# Nanobody substitutions against a Pseudomonas secretion protein

The target is a type II and III secretion system protein from Pseudomonas.

Target sequence: MRWKIALLLLASASAASVQAADLKFSSAVDFTKMEVLLKDDQGANPDLVHLSVALAPAATERARAISLEALGQPLNLSINGQHISTGTVRSELGGELRITMSRSVAKRLLPTLID

Starting nanobody, numbered sequentially along the chain: QVQLVESGGGLVQAGGSLTLSCVASGRTISTYDMGWFRQAPGKEREFVAAISRSSGSTNYADSVKGRFTISRDDAKNTVYLQMNSLKPEETAVYYCAAGRPSIFADTEYDYDYWGQGTQVTVSS

Predicted starting complex, target first:
Amino acid sequence: MRWKIALLLLASASAASVQAADLKFSSAVDFTKMEVLLKDDQGANPDLVHLSVALAPAATERARAISLEALGQPLNLSINGQHISTGTVRSELGGELRITMSRSVAKRLLPTLID
Amino acid sequence: QVQLVESGGGLVQAGGSLTLSCVASGRTISTYDMGWFRQAPGKEREFVAAISRSSGSTNYADSVKGRFTISRDDAKNTVYLQMNSLKPEETAVYYCAAGRPSIFADTEYDYDYWGQGTQVTVSS
Repeated sequence: MRWKIALLLLASASAASVQAADLKFSSAVDFTKMEVLLKDDQGANPDLVHLSVALAPAATERARAISLEALGQPLNLSINGQHISTGTVRSELGGELRITMSRSVAKRLLPTLID
Repeated sequence: QVQLVESGGGLVQAGGSLTLSCVASGRTISTYDMGWFRQAPGKEREFVAAISRSSGSTNYADSVKGRFTISRDDAKNTVYLQMNSLKPEETAVYYCAAGRPSIFADTEYDYDYWGQGTQVTVSS
């Protein structure tokens, strides 16, 4: 008595894992203007540093597309290979951003902005 | 340069409703993203809800989704938080916040101006 083992090939659809989107900038390429507010005695938290940037056109479109896709979802922000922060995307991003970071992150990031 | 004043807090029974208001002065809120945060005694301030300036996109903390509604009326320079089906653990001081456009809705550090808060007490 012969019985055949049918090899059932299940085509597993890869479930795309839901993970935080990544927004990565290289300051040399992506930023056309940079301003840093290092100290604000009237600020709510003295440990914070604010980086205001203008984005090059290609970086603007990349930021817009990623933020639209990730709207209301987690986003990881990195600059020059350094993780800056993670949070829920507020709205579609434009060509000007204000980026808030801890003093410790700023100590690591800021020298790379002028190299 | 923006002053924010919250009102509408008070004592309410569990399962009840309250509407909070936040009136801005100094500048119109039309160019700001607006948010609500709360702080219970002995706890860190936590995100509740946000509404963007442009599309009116809203973001809510998971714990309040479906029960709370943020809205804005730029003509009245006012932001609202409708709170329904209130729970005792939602007893807190509720703060209104305004921020220049930024990346994140739920990060308090991205908001530049803050009100003094209004107390909400939910009795069991």

All structures and binding changes described here are computed, reflecting how a predictive model rates each variant's interface, and none has been measured.

## CDR3 along the target's strands

In the first round, once S57->G/F104->W is made, the predicted interaction with the target is undermined. The binder's S57, in CDR2, only grazes target R90, whereas F104, in CDR3, lies against target L75 and the S85 to T88 strand, its backbone hydrogen bonding to R90. The variant cannot be placed reliably. Tryptophan may be too large for this surface, although the glycine could also contribute. The starting design remains the baseline, the best design so far.

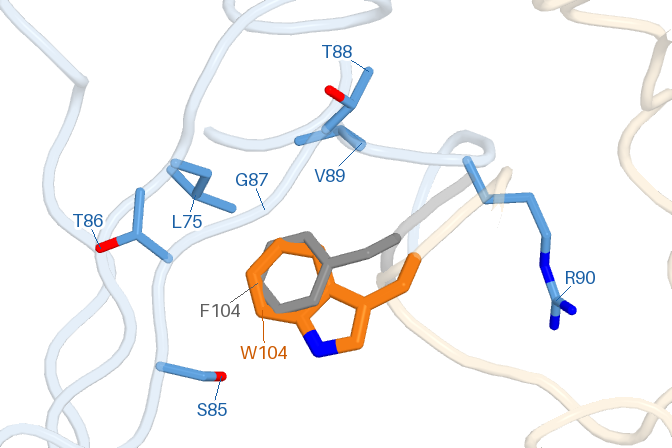
F104->W beside target L75 and S85 to R90, with the old side chain gray, the new one orange and target residues blue. These views use one predicted model apiece and draw its polar contacts as dashes; the text follows the consensus of the predictions, so the two can differ.

D106->R in the binder's CDR3 is expected to lower affinity for the target. The aspartate rests against target T88 and hydrogen bonds to both its side chain and backbone; with arginine, the model finds no dependable binding mode. A long cation probably suits neither those bonds nor the neighborhood of target R90, and D106 stays.

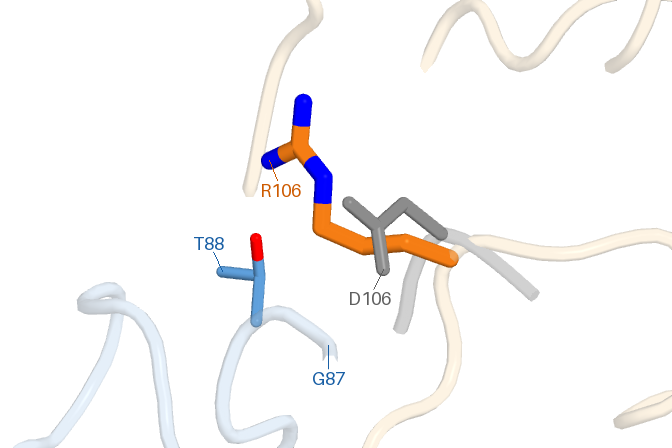
D106->R near target G87 and T88, with the variant laid onto the earlier design's pose.

The R100->P/D110->E variant, altered twice in CDR3, is predicted to bind more avidly than the baseline. The binder's R100 holds a positive charge close to target R98, while proline keeps the contact without the repulsion. E110 retains the aspartate's hydrogen bonds to target R98 and T100 and adds a salt bridge to R98. Binder P101 also gains a backbone hydrogen bond with R98, although D106 loses its bond to the target T88 backbone. Either substitution could account for the gain, and both enter the baseline.

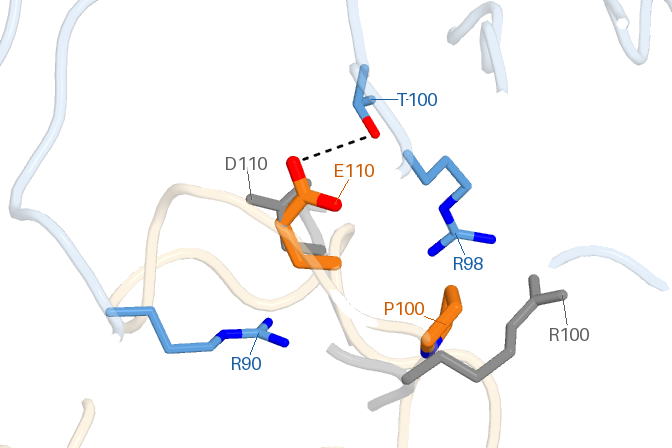
R100->P/D110->E with target R90, R98 and T100.

With P100->D in place, the modelled interaction is weakened. Aspartate keeps the proline's contact with target R98 and even adds a salt bridge, so the contacts do not explain the decline. Proline may help by restricting the shape of the loop, and it is retained.

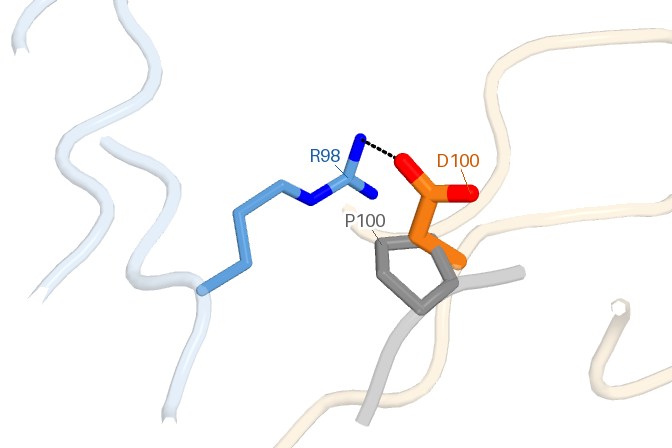
P100->D beside target R98.

S55->K/D112->T is expected to reduce affinity. Position 55, in CDR2, only brushes target E92 as either serine or lysine. In CDR3, D112 forms a salt bridge with target R98, whereas threonine makes no lasting contact. The missing charge pair is the likelier cause, and neither substitution is kept.

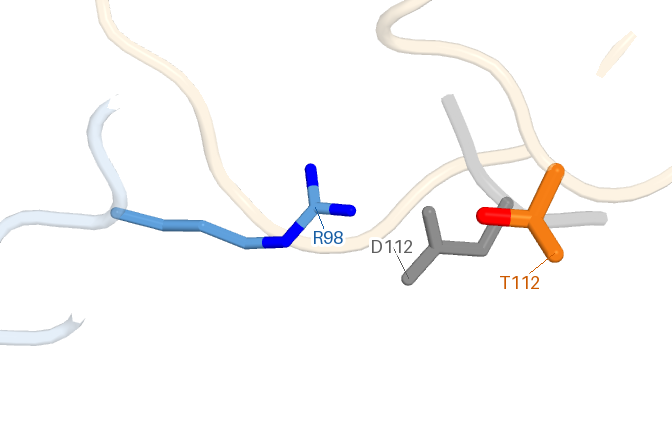
D112->T near target R98.

## CDR2 and CDR3 around target R90

The N59->H variant is predicted to bind about as well as the baseline. This CDR2 asparagine hydrogen bonds to the backbone of target V89, while histidine merely skims R90. The binder also loses the contact of F104 with target L75 and a hydrogen bond from Y111 to target R90. These interactions appear dispensable here, but histidine offers no advantage and N59 stays.

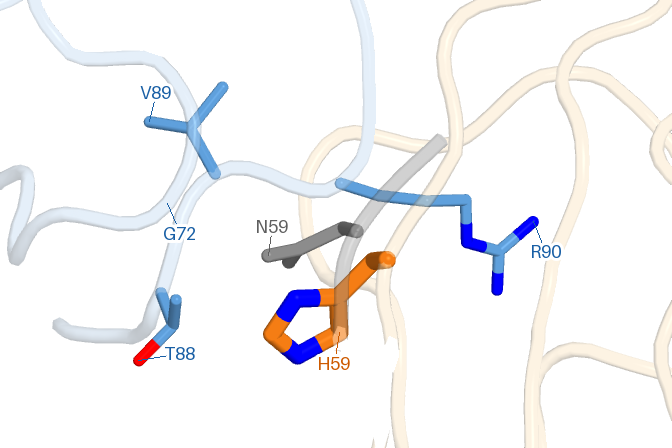
N59->H near target T88, V89 and R90.

Once P100->G/D106->G is made, the predicted interaction is severely undermined. In the baseline, P100 lies against target R98 and D106 makes only marginal contact with target T88. The variant has no reliable placement. Two glycines may leave CDR3 too flexible to hold its binding shape, though their effects cannot be separated. Both are discarded.

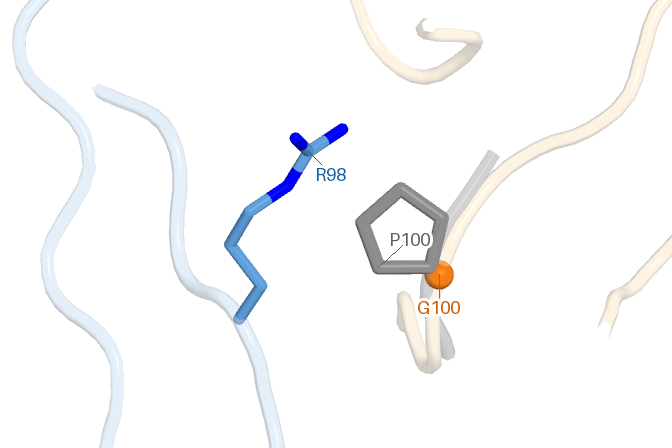
P100->G beside target R98.

D106->E is expected to leave affinity intact. Where aspartate scarcely reaches target T88, the longer glutamate lies along target R90 and forms a salt bridge with it. However, binder D33, in CDR1, loses its own contact and salt bridge with R90, and F104 loses its backbone bond to that residue. One acidic partner seems simply to replace another, and the baseline is unchanged.

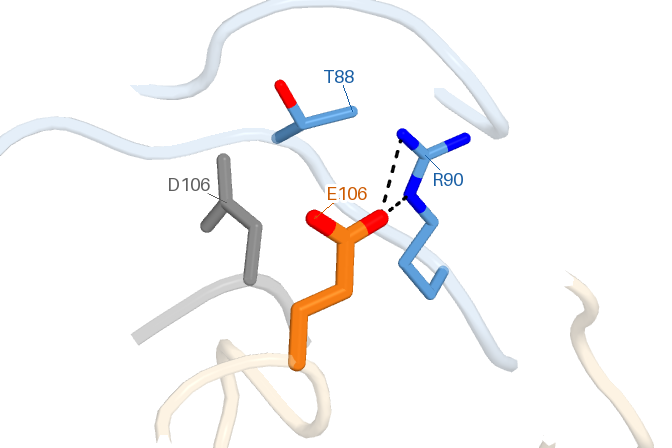
D106->E with target T88 and R90.

The I103->E/A105->Y variant is predicted to bind about as well as the baseline, in a shifted pose. In CDR3, I103 touches target L77, L93 and L97; glutamate instead meets S91 and L93, keeping the backbone bond to R90 and adding one to S91. Tyrosine preserves the alanine's backbone bond to target T88 and spreads across T88 to R90. Elsewhere, binder N59 gains a hydrogen bond to target R90, F104 trades target T86 for V89 and L93, and binder P101 and D33 lose their R98 bond and R90 packing, respectively. Gains and losses apparently balance, and the pair is not adopted.

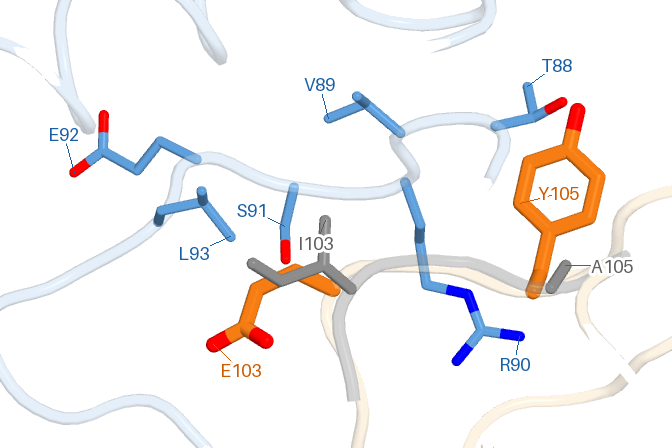
I103->E/A105->Y along target T88 to L93, with the old binder laid onto the new pose.

With I103->V/A105->E introduced, the modelled interaction is strengthened. The smaller valine touches only target L93 and lacks the isoleucine's backbone bond to R90. Glutamate exchanges the alanine's contacts with target T88 and R90 for a hydrogen bond to S91. Binder D106 now meets target R90 in a salt bridge, while D33 and the F104 backbone release it. The gain may come from a better seating of the loop and cannot be assigned to either substitution alone. Both join the baseline.

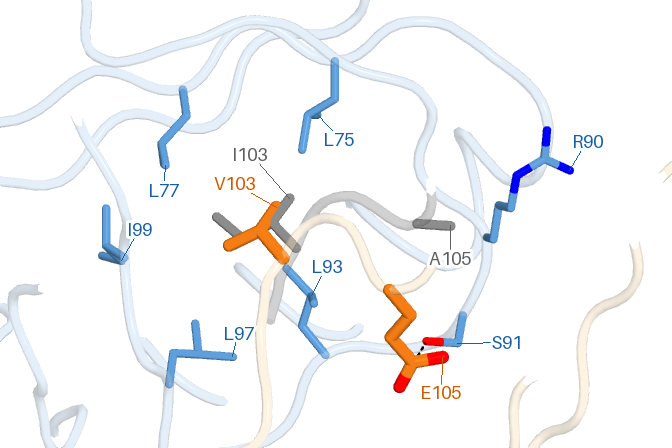
I103->V/A105->E with target L77, R90, S91, L93 and L97.

## The CDR3 flanks and aromatic residues

D112->S is expected to lower affinity sharply. The aspartate's salt bridge with target R98 is removed, and the model no longer settles on a binding mode. Serine is small and polar but uncharged, so this single substitution suggests that the charge itself matters, in agreement with the earlier threonine variant. D112 is retained.

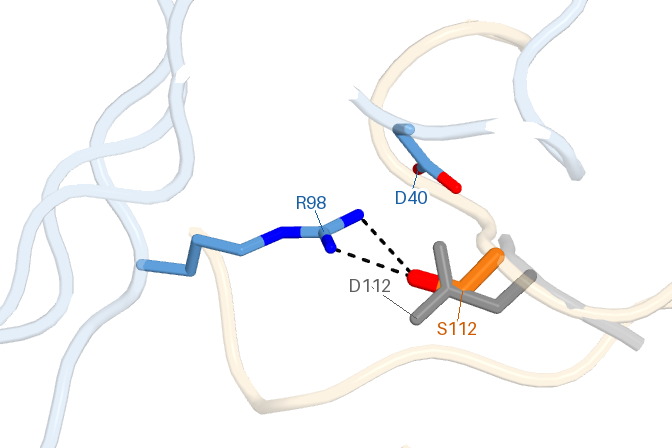
D112->S near target D40 and R98.

The F104->L/Y109->F variant is predicted to bind far less avidly than the baseline. The binder's F104 covers target L75 and T86 to T88, and its Y109 rests on target L48 and T100. With leucine and phenylalanine, the complex cannot be modelled with confidence. Leucine lacks a flat ring to lay along the strand, and phenylalanine lacks the tyrosine hydroxyl; either loss could matter. Both original residues stay.

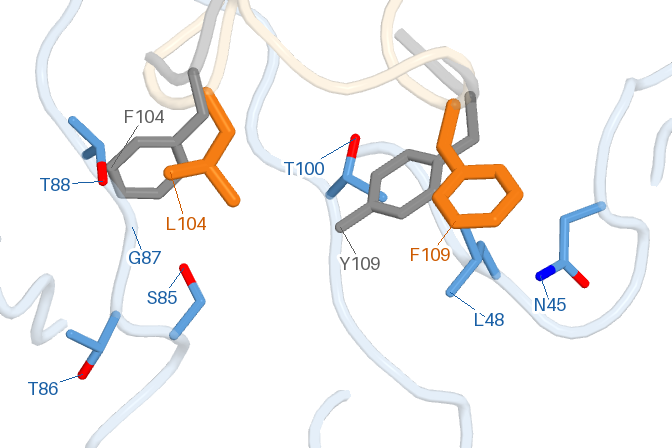
F104->L/Y109->F with target L48, S85 to T88 and T100.

Once P100->Y/V103->W is made, the predicted interaction is greatly weakened. Compact side chains that touch target R98 and L93, respectively, give way to large aromatic ones, and no trustworthy pose emerges. Crowding is a plausible cause, as is loss of the proline's constraint on the loop. The pair is dropped.

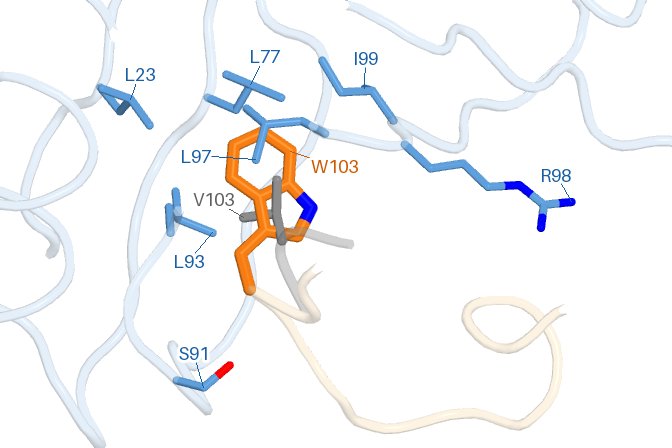
V103->W among target L77, S91, L93 and L97.

T58->M/E110->H is expected to lower affinity substantially. Position 58, in CDR2, has no persistent target contact before or after. Histidine at 110 keeps the hydrogen bonds to target R98 and T100 but loses the R98 salt bridge, and binder Y109 lifts off target T100. This points to the glutamate's charge, although an indirect effect of methionine remains possible. The baseline stands.

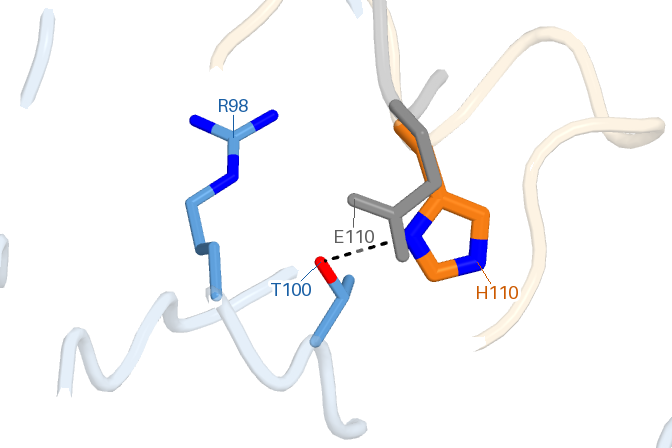
E110->H beside target R98 and T100.

The E105->M/D112->N variant is predicted to bind much less avidly than the baseline. It removes two acids, one hydrogen bonded to target S91 and the other paired with target R98, and its placement is uncertain. Asparagine resembles aspartate in shape but lacks its charge, which fits the other results at 112. The methionine's share is unknown, and neither substitution is carried forward.

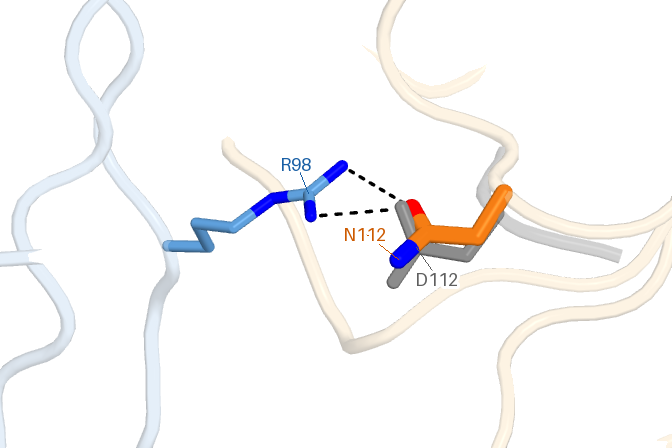
D112->N near target R98.

With G99->A in place, the modelled interaction is severely undermined. Neither residue makes a stable target contact, so contacts offer no explanation. At the base of CDR3, glycine may permit a backbone conformation or a close fit that even a methyl group disturbs. G99 is kept.

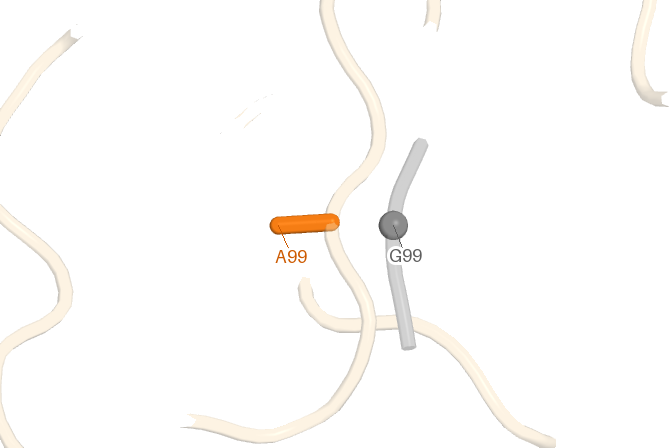
G99->A, with no target residue close enough to be drawn.

## CDR2 and the neighboring framework

A50->M in the binder is expected to raise affinity. The alanine, in CDR2, makes no sustained target contact, whereas methionine reaches target R90 and S91. Around it, framework F47 comes to rest against target R90, and binder N59 and the Y60 backbone hydrogen bond to that arginine. The long, flexible nonpolar side chain probably fills a gap and helps seat R90 among these partners. M50 enters the baseline.

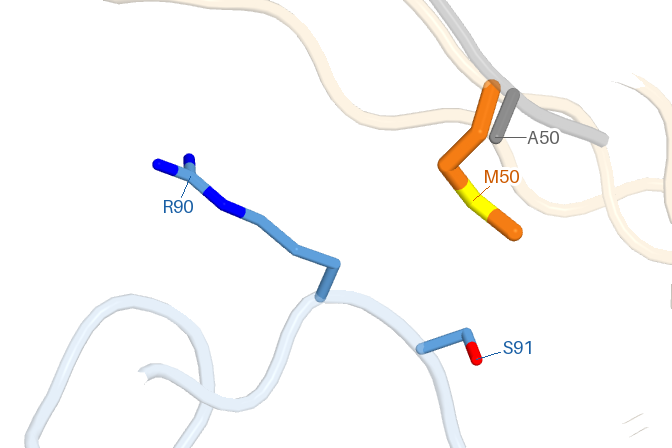
A50->M beside target R90 and S91.

The M50->S/D106->Q variant is predicted to bind far less avidly than the baseline. Serine loses the methionine's contacts with target R90 and S91, and the interactions of binder F47, N59 and Y60 with R90 disappear too. Glutamine still touches R90 but cannot replace the aspartate's salt bridge. The arginine thus loses both its enclosure and its countercharge, and either may contribute. The baseline is retained.

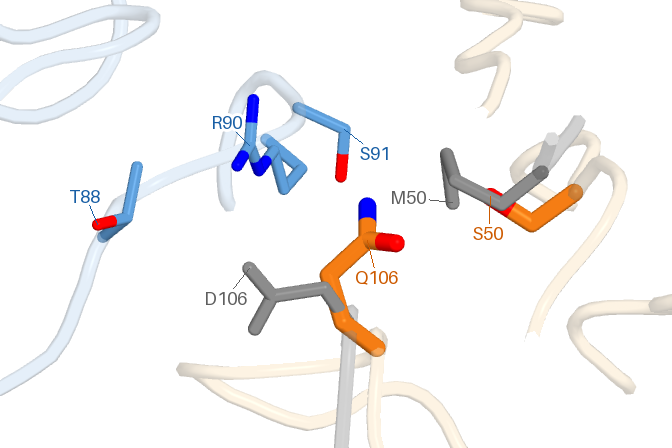
M50->S/D106->Q with target T88, R90 and S91.

## What the target wants from a binder

The best design carries A50->M/R100->P/I103->V/A105->E/D110->E. Its interface is modelled with confidence, and it is predicted to bind far better than the starting nanobody.

Final sequence: QVQLVESGGGLVQAGGSLTLSCVASGRTISTYDMGWFRQAPGKEREFVAMISRSSGSTNYADSVKGRFTISRDDAKNTVYLQMNSLKPEETAVYYCAAGPPSVFEDTEYEYDYWGQGTQVTVSS

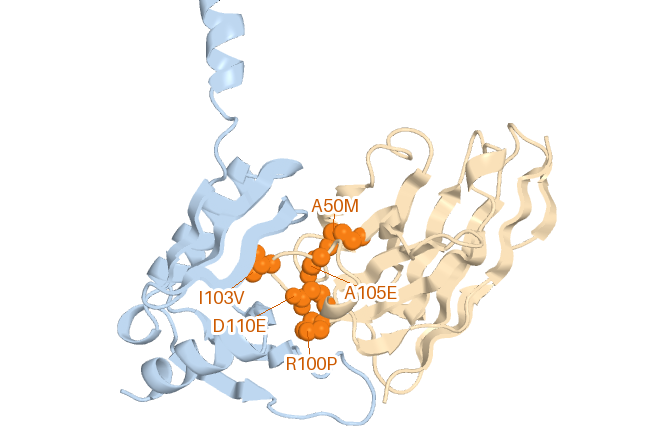
The final complex, with the target pale blue, the binder pale orange and side chains that differ from the start as orange spheres.

The predictions favor a binder organized around two target arginines. Target R98 is best met by acids at binder positions 110 and 112, with proline at 100 and a backbone hydrogen bond from P101. Target R90 favors an acid at binder position 106 and a long nonpolar side chain at 50, supported by F47, N59 and Y60.

Between and beside these sites, the favored binder lays F104 along target S85 to T88 and Y109 against target L48 and T100. Compact V103 meets target L93, and E105 hydrogen bonds to target S91. The evidence for these four positions comes only from paired substitutions, and 103 and 105 tolerate more than one combination.

The predictions argue against neutralizing the acids that face the arginines, placing positive charge beside them, enlarging G99 or replacing P100. More tentatively, they disfavor tryptophan at 103 or 104 and leucine at 104. An added salt bridge is not in itself enough, particularly when it displaces another or may cost the loop its shape.